Engineer: What surface does this minibinder cover, and what are the starting sequences' chances of holding on to it? The target is trafficking protein particle complex subunit 2-like protein, from Mucoromycota.

Target: MANINISCIAIIGKQNNPLYIKNFSPSHPDLKYHYIAHTSCDVMEERASMKAQDMYLGVLFSMEDLSVYGYMTNTKIKFITVLTVPDVIIKDLDMKNIFRRIHSAYVNHASNPFYEIDSQKMIKSKKFEQEIDAIGRGRAHEGGNRNSQIAPAP

Starting binder: NPEEFFELLIAILKRSSKSPKMREQWLDSIFESMAKKNGAESKKEAAIFEAVKKEVLKQLKKEQQ

Computed backbone of the complex, before any changes:
């Protein structure tokens, strides 16, 4: 039974500064994922400049057993998700949903008035780290949209 | 392998040629991530990584002239 196996999530600021990088996989060292995130910035900027109708940029490149996906907001914040290549085809919708969860976590963090004081600093919020950890480990976000709790009244 | 580690690190930093501040931010991210994994070693590891960071920046400055 195939799962989306997230190896790394990276969030890069408008100035191409690292905001948050999390390695979920023991199979590759942290330095490798920092290299991947750093090289992805140029690729994302180039792809967005050619044609950018959608924030989702798709697969940026592949290397070894990894596939690198990109997503750039209208404010030039970059999100990078690195997957270990599975046996099954990864659907665009699944990747878009992953990035939308990452984007939501970032927006919730950025809504804090104190964040605007120094937007170049790395993210240290425990709430944000827990949300990224849940996304990377494949856990559902608690307190999200749940239809099963609301039954139609007779 | 320390030699391969330094080569990869230098490659990252050369690609960040836009500003010294940008290079330093990426170095800080890398070493913070590594230090986090060994909490009991963080003080010793931080001192070692600061020395490595200083030497890498010195080598990059020398190459740029």
């Amino acid at each position: 039974m195939a799962n989306i196996n997230i190896s790394c999530i990276a969030i890069i600021g408008k100035q191409n500064n690292p905001l948050y990088i999390k390695n979920f996989s023991p199979s590759h060292p942290d330095l490798k994922y920092h290299y991947i995130a750093h090289t992805s910035c140029d690729v994302m900027e180039e792809r967005a400049s050619m044609k950018a109708q959608d924030m989702y940029l798709g697969v940026l490149f592949s290397m070894e057993d990894l596939s690198v996906y990109g997503y750039m907001t209208n404010t030039k914040i970059k999100f990078i998700t690195v997957l270990t290549v599975p046996d099954v085809i990864i659907k665009d919708l699944d990747m878009k949903n992953i990035f939308r969860r990452i984007h939501s976590a970032y927006v919730n963090h950025a809504s804090n008035p104190f964040y605007e004081i120094d937007s170049q600093k790395m993210i240290k919020s425990k709430k944000f780290e827990q949300e990224i950890d849940a996304i990377g480990r494949g856990r559902a976000h608690e307190g999200g949209n749940r239809n099963s709790q609301i039954a139609p009244a007779p | 392998n320390p030699e391969e580690f330094f080569e990869l690190l230098i490659a990252i930093l050369k690609r960040s040629s836009k500003s010294p501040k940008m290079r330093e931010q990426w170095l800080d991210s890398i070493f913070e991530s590594m230090a986090k994994k060994n909490g009991a070693e963080s003080k010793k590891e931080a001192a070692i990584f600061e020395a490595v960071k200083k030497e890498v920046l010195k080598q990059l400055k020398k190459e740029q002239q």

Analyst: It covers the target helix bearing Asp30, Leu31, His34, Tyr35 and His38, plus neighbouring strands and loops. All structures and binding outcomes here are computed predictions, not laboratory measurements.

Engineer: What verdict would you give Phe5→Leu + Met22→Gln + Ser29→Ala? Binder Phe5 touches target Leu31, Met22 the target's Gln15–Asn17 loop, and Ser29 hydrogen-bonds to target His34.

Analyst: Neutral; predicted binding is flat, so the starting design remains the current lead. Leu5 only grazes target Leu31 and Ala29 loses the His34 bonds, but Gln22 bonds to target Gln15's backbone, perhaps compensating.

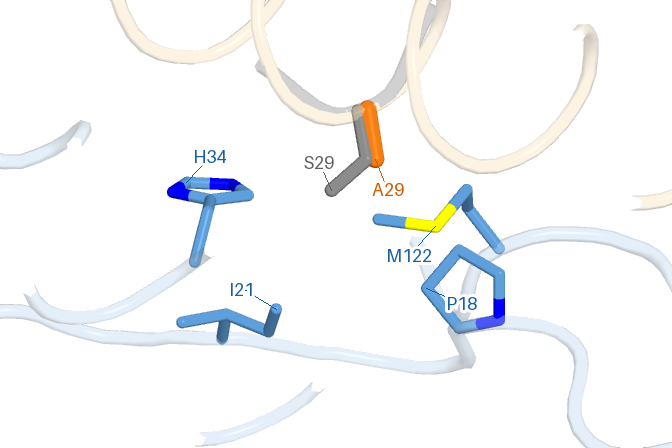
Ser29→Ala beside target Pro18, Ile21, His34 and Met122, with the old side chain gray, the new orange and target residues blue. Each close-up shows one of several predicted models, with close polar atoms joined by dashes; only those that persist from model to model count as bonds in the text.

Engineer: True or false: Ser29→Asn + Ile30→Leu + Lys36→Glu would favor binding. Binder Ser29 and Ile30 contact target His34, and Lys36 pairs with target Glu129.

Analyst: False; it is predicted to disfavor binding, with no reliable placement. Glu36 may repel target Glu129, though that substitution isn't isolated.

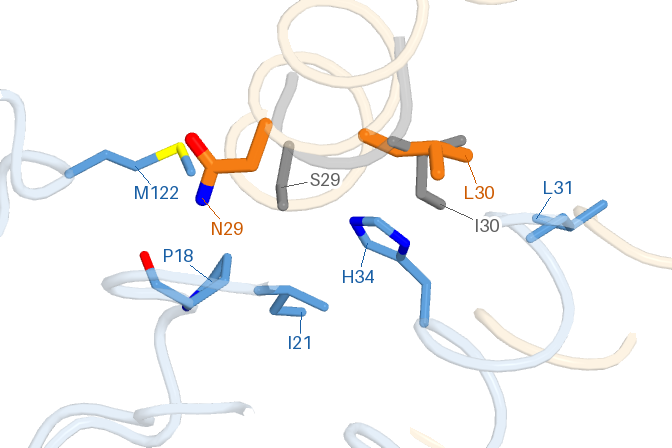
Ser29→Asn + Ile30→Leu overlaid on the earlier pose, near target Pro18, Leu31 and His34.

Engineer: Is binding impaired by Ile12→Thr + Ser29→Trp? Binder Ile12 rests against target Tyr35 and His38, and Ser29 against target Pro18, His34 and Met122.

Analyst: Yes, severely in the prediction, and the pose is uncertain. Threonine offers less nonpolar surface, and tryptophan may overfill the serine's space.

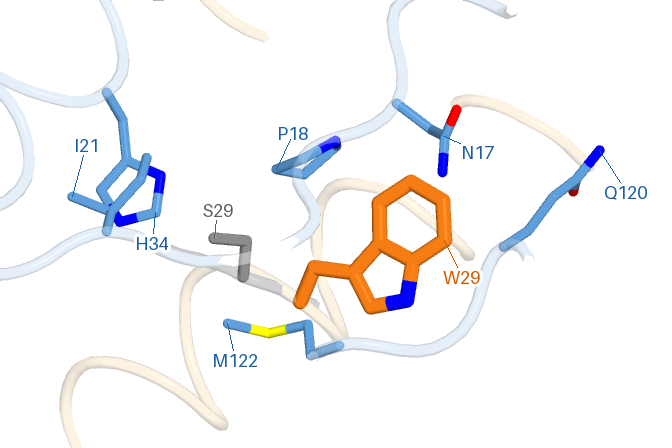
Ser29→Trp among target Pro18, His34 and Met122.

Engineer: Binder Lys21 hydrogen-bonds to target Gln120. True or false: Lys21→Leu would outperform the current lead.

Analyst: False, the two are predicted to tie. Leucine hardly reaches target Gln120, suggesting that bond contributes little.

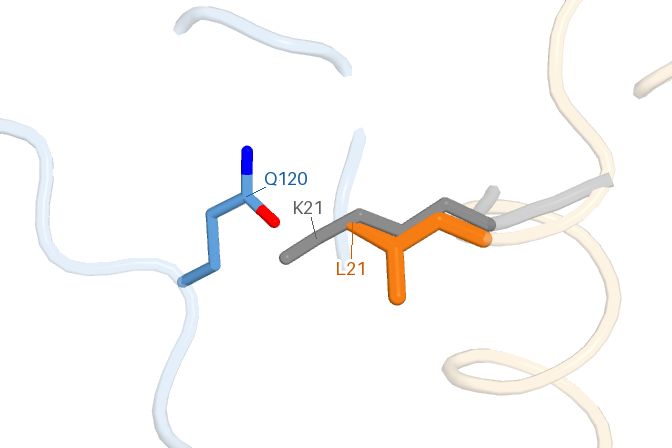
Lys21→Leu beside target Gln120.

Engineer: Verdict on Ile12→Glu + Gln25→Ile + Ser33→Asn? Binder Ile12 meets target Tyr35 and His38, Gln25 skims target Pro18, and Ser33 bonds to target Asp30.

Analyst: Detrimental to predicted binding, with no dependable pose. Burying glutamate's charge against the target helix is one plausible cost.

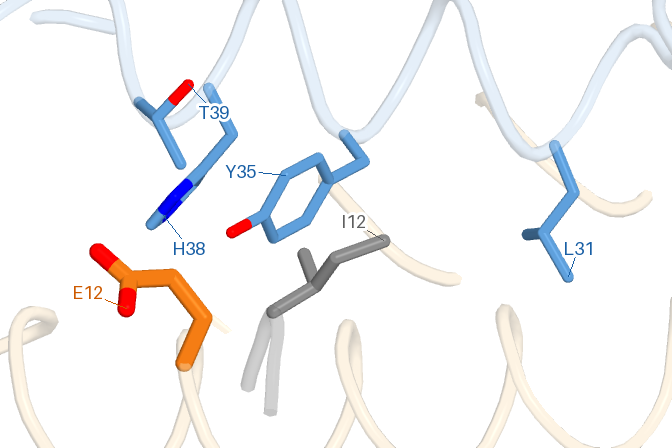
Ile12→Glu near target Leu31, Tyr35 and His38.

Engineer: Is Leu8→Met + Met22→Asn + Ile30→Leu worth it? Binder Leu8 touches target Leu31 and Tyr35, Met22 the target's Asn16 loop, and Ile30 target Leu31 and His34.

Analyst: Not for binding; no change is expected. Met8 keeps target Leu31, Asn22 bonds to target Asn16's backbone, and Leu30 retains isoleucine's partners while adding target Asp30. The replacements seem to do comparable jobs.

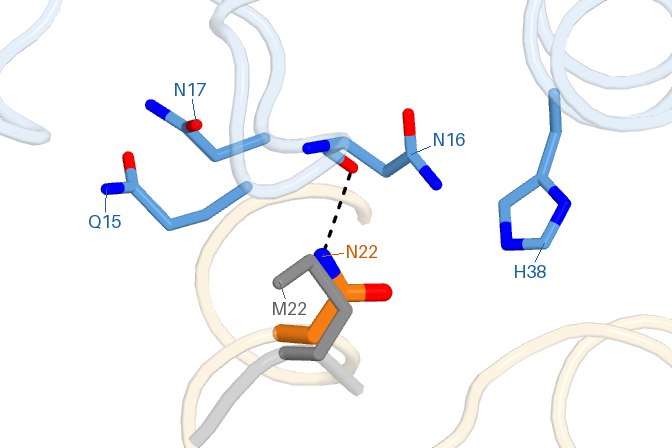
Met22→Asn beside target Gln15, Asn16 and Asn17.

Engineer: Binder Glu32 forms a salt bridge with target Lys124. How would you judge Glu32→Asp?

Analyst: Neutral; computed binding is flat. The shorter acid keeps the bridge, which probably explains it.

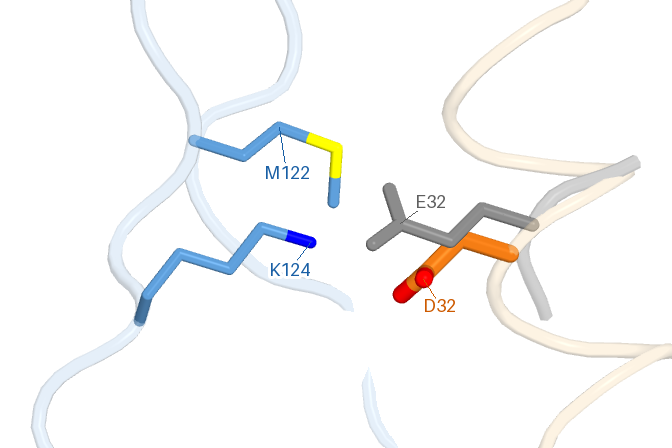
Glu32→Asp near target Met122 and Lys124.

Engineer: True or false: Ile12→Phe would favor binding. That binder isoleucine lies against target Tyr35 and His38.

Analyst: True, with a large predicted gain, making this the current lead. Phe12 spans target Leu31, His34, Tyr35 and His38, while binder Leu8 loses its packing. The broad ring probably covers this partly aromatic helix face more fully.

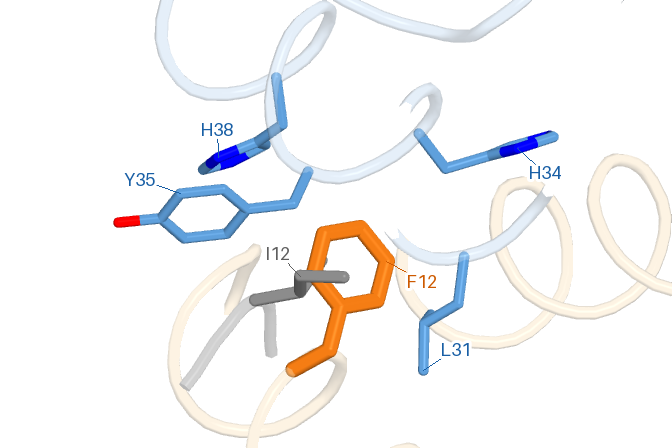
Ile12→Phe against target Leu31, His34, Tyr35 and His38.

Engineer: Does Ser16→Asn + Gln25→Ser + Asp28→Leu impair binding? Binder Ser16 contacts target His38, Gln25 rests on target Pro18, and Asp28 brushes target Met122.

Analyst: Yes, predicted binding falls sharply. Without a trustworthy pose, the contacts can't explain why.

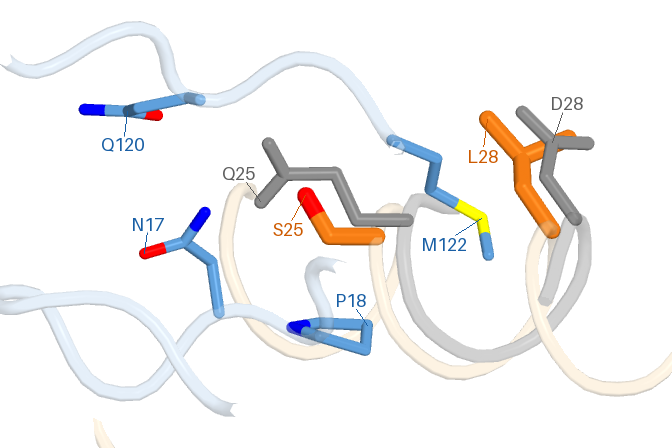
Gln25→Ser + Asp28→Leu near target Pro18, Gln120 and Met122.

Engineer: True or false: Arg15→Lys + Trp26→Gln would beat the current lead. Binder Arg15 grazes target Tyr35 and His38, while Trp26 nestles among target Ile12, Pro18, Ile21, His34, Ala37 and His38.

Analyst: False, it is predicted to underperform badly, with no settled placement. Glutamine probably cannot fill tryptophan's largely nonpolar pocket, although Lys15 may contribute too.

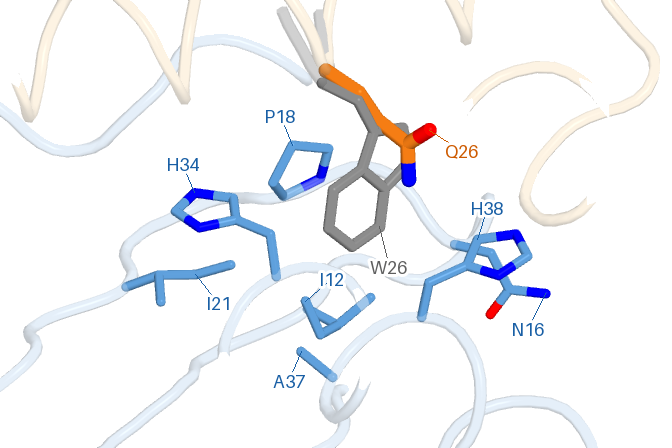
Trp26→Gln overlaid on the earlier pose, among target Ile12, Pro18, Ile21, His34 and His38.

Engineer: Verdict on Arg15→His alone, given that arginine's light contact with target Tyr35 and His38?

Analyst: Strongly detrimental, as modelled. His15 makes no consistent contact, and binder Ser33 switches its bond from target Ile21 to Asp30. These small shifts don't explain so large a drop.

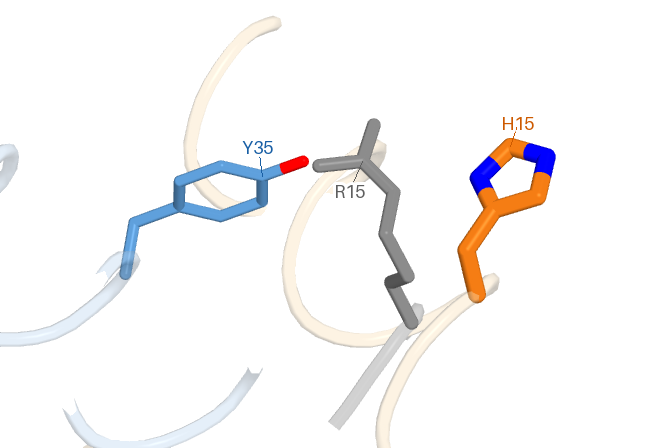
Arg15→His beside target Tyr35.

Engineer: Would Phe12→Leu + Met34→Phe + Lys36→Phe be worthwhile? Binder Phe12 covers the target helix, Met34 touches target Asp30, and Lys36 bridges to target Glu129.

Analyst: Probably not; binding is predicted to fall steeply, and the pose is unresolved. Losing the ring at binder position 12 or the salt bridge could each matter.

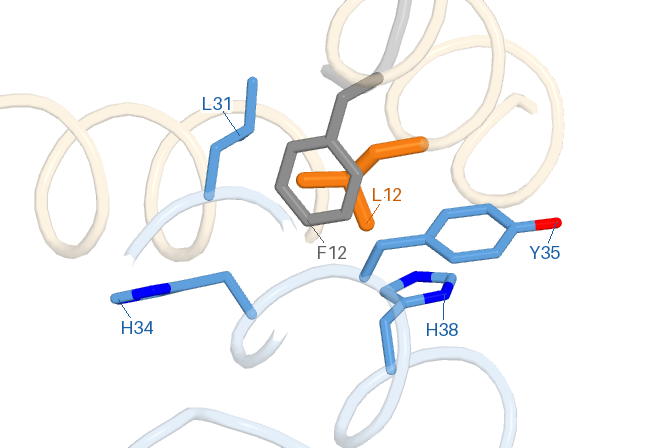
Phe12→Leu near target Leu31, His34, Tyr35 and His38.

Engineer: What verdict would you give Leu9→Gln + Ser16→Thr + Ser33→Ala? Binder Leu9 skims target Leu31, Ser16 meets target His38, and Ser33 bonds to target Ile21's backbone.

Analyst: Very unfavorable; predicted binding goes far down, leaving no credible pose. Removing Ser33's hydroxyl is one possible cause, inseparable here from the other substitutions.

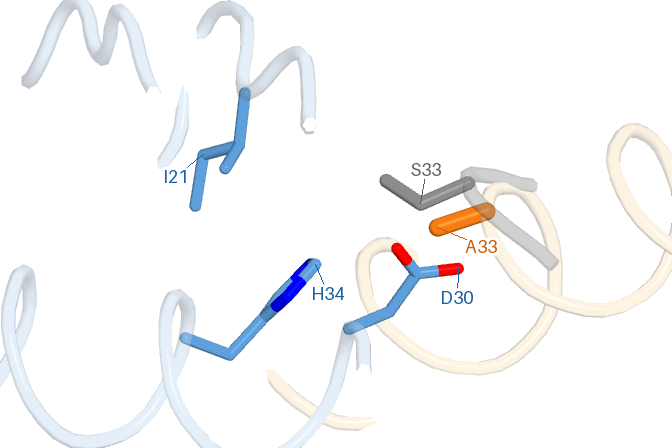
Ser33→Ala near target Ile21, Asp30 and His34.

Engineer: True or false: Gln25→Leu + Glu32→Tyr would favor binding. Binder Gln25 touches target Pro18, and Glu32 pairs with target Lys124 but sits near target Glu129.

Analyst: True, predicted binding improves, and both join Phe12 in the current lead. Leu25 leans on target Gln120, while Tyr32 lies against target Met122 and Lys124 and hydrogen-bonds to Glu129. Trading charge repulsion for a bond may help, though Leu25 could share the credit.

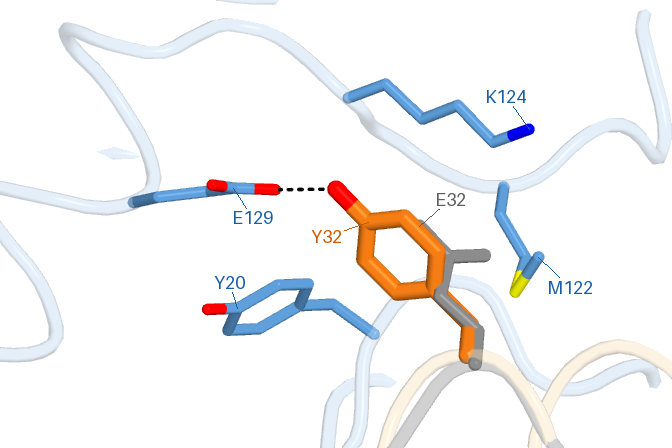
Glu32→Tyr among target Tyr20, Met122, Lys124 and Glu129.

Engineer: Is binding impaired by Arg15→His + Ser16→Val + Ile30→Ala? Binder Arg15 now bonds to target Tyr35, Ser16 meets target His38, and Ile30 contacts target Leu31 and His34.

Analyst: No, it's predicted to be preserved. His15 touches target Tyr35, Val16 target His38, and Ala30 keeps target His34 but loses Leu31. Since His15 alone hurts the earlier lead, gains and losses may be cancelling.

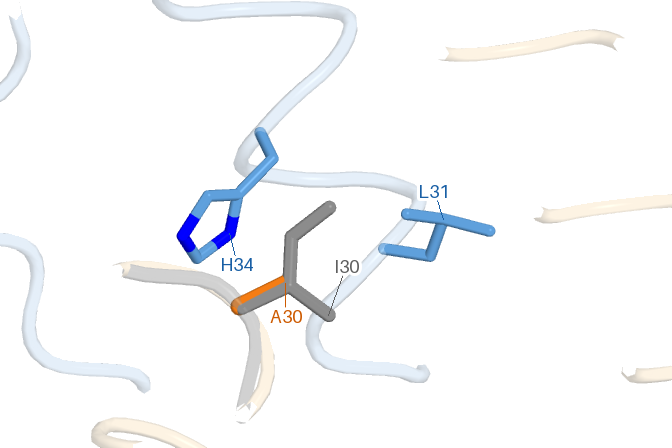
Ile30→Ala beside target Leu31 and His34.

Engineer: True or false: Ile30→Ala + Lys37→Ser would outperform the current lead. Binder Ile30 sits on target Leu31 and His34, while Lys37 only brushes target Asp30 and nearby residues.

Analyst: False, this candidate is predicted to trail far behind. Ser37 gains a hydrogen bond to target Asp30, but Ala30 loses target Leu31 and binder Phe12 loses target His38. The lost packing may outweigh the bond.

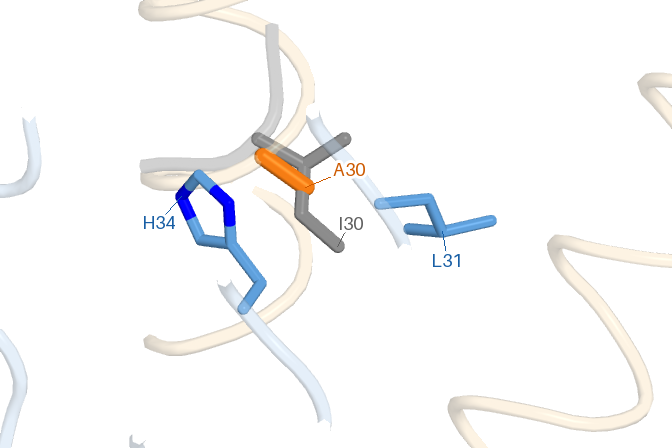
Ile30→Ala near target Leu31 and His34.

Engineer: Verdict on Ile30→Ala by itself, at that same contact with target Leu31 and His34?

Analyst: Highly detrimental in the prediction, with no reliable pose. Nonpolar bulk seems to matter here, which suggests that something compensates in the candidate also carrying His15 and Val16.

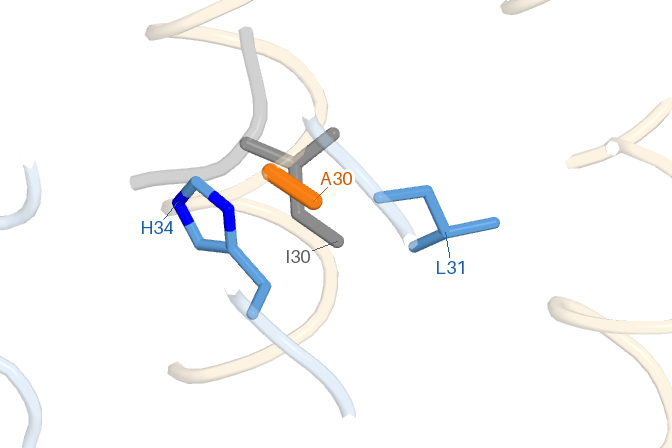
Ile30→Ala with target Leu31 and His34.

Engineer: Is Ser16→Val + Met34→Ile + Lys37→Ser worth it? Binder Ser16 contacts target His38, Met34 rests on target Asp30, and Lys37 grazes that aspartate.

Analyst: Probably, yes. A gain in binding is predicted, and this becomes the current lead. Val16 sits against target His38, Ile34 keeps target Asp30, and Ser37 hydrogen-bonds to it. Binder Trp26 also bonds to target Asn16's backbone. Valine appears in the candidate that tolerates Ala30 too, hinting at useful nonpolar packing, but it is never isolated.

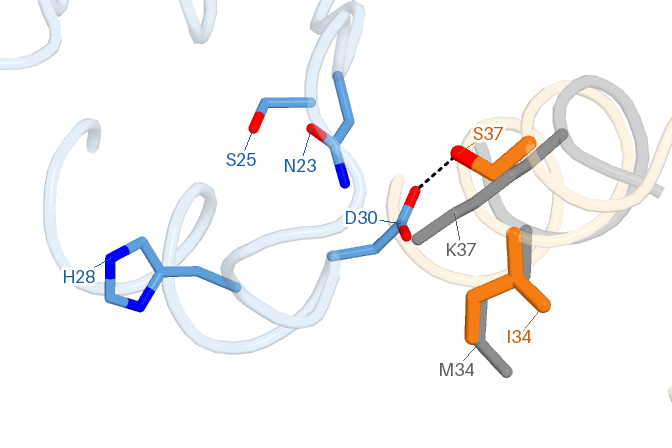
Met34→Ile + Lys37→Ser near target Asn23, Ser25, His28 and Asp30.

Engineer: How would you judge Leu8→Glu? Binder Leu8 now only skims target Leu31 and Tyr35.

Analyst: Neutral; predicted binding is flat, so leucine stays. Glu8 makes equally slight contact, and its charge can probably remain in water.

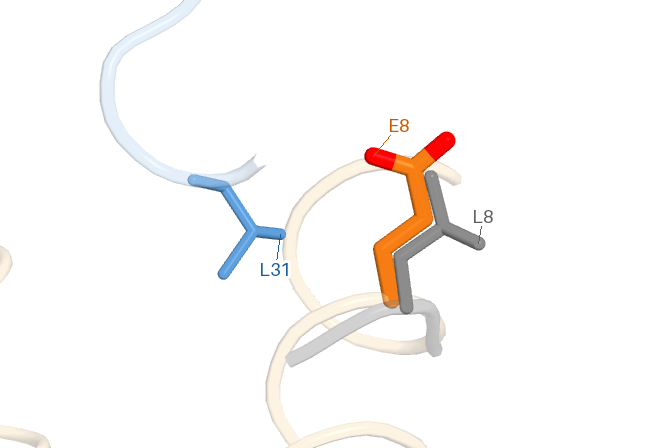
Leu8→Glu near target Leu31.

Engineer: Which design comes out best overall?

Analyst: The one carrying Ile12→Phe + Ser16→Val + Gln25→Leu + Glu32→Tyr + Met34→Ile + Lys37→Ser. It is predicted to bind far better than the start, with a confidently modelled interface.

Final binder: NPEEFFELLIAFLKRVSKSPKMRELWLDSIFYSIAKSNGAESKKEAAIFEAVKKEVLKQLKKEQQ

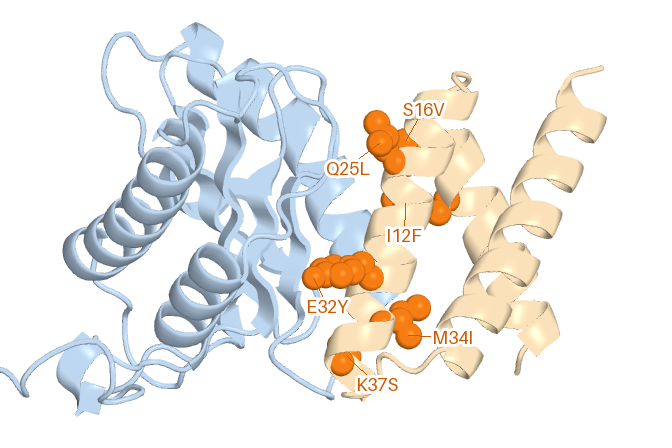
The final complex, with the target pale blue, the binder pale orange and side chains that differ from the start as orange spheres.

Engineer: So what does this target want from a binder?

Analyst: The predictions favor an aromatic, nonpolar core: binder Phe12 across the target helix, Trp26 in the pocket between that helix and target Pro18, and isoleucine or possibly leucine at binder position 30, against target Leu31 and His34. Only Phe12's gain is isolated.

Around that core they favor, in combination, binder Val16 on target His38, Leu25 on target Gln120, Tyr32 and Lys36 toward target Glu129, and Ser33, Ile34 and Ser37 around target Asp30. Binder positions 8, 21 and 22 tolerate the substitutions tried.

They argue against Ile30→Ala or Arg15→His alone. More tentatively, because these come with other substitutions, they disfavor smaller or polar residues at binder position 12, replacing Trp26, enlarging Ser29, changing Ser33 and removing Lys36's positive charge.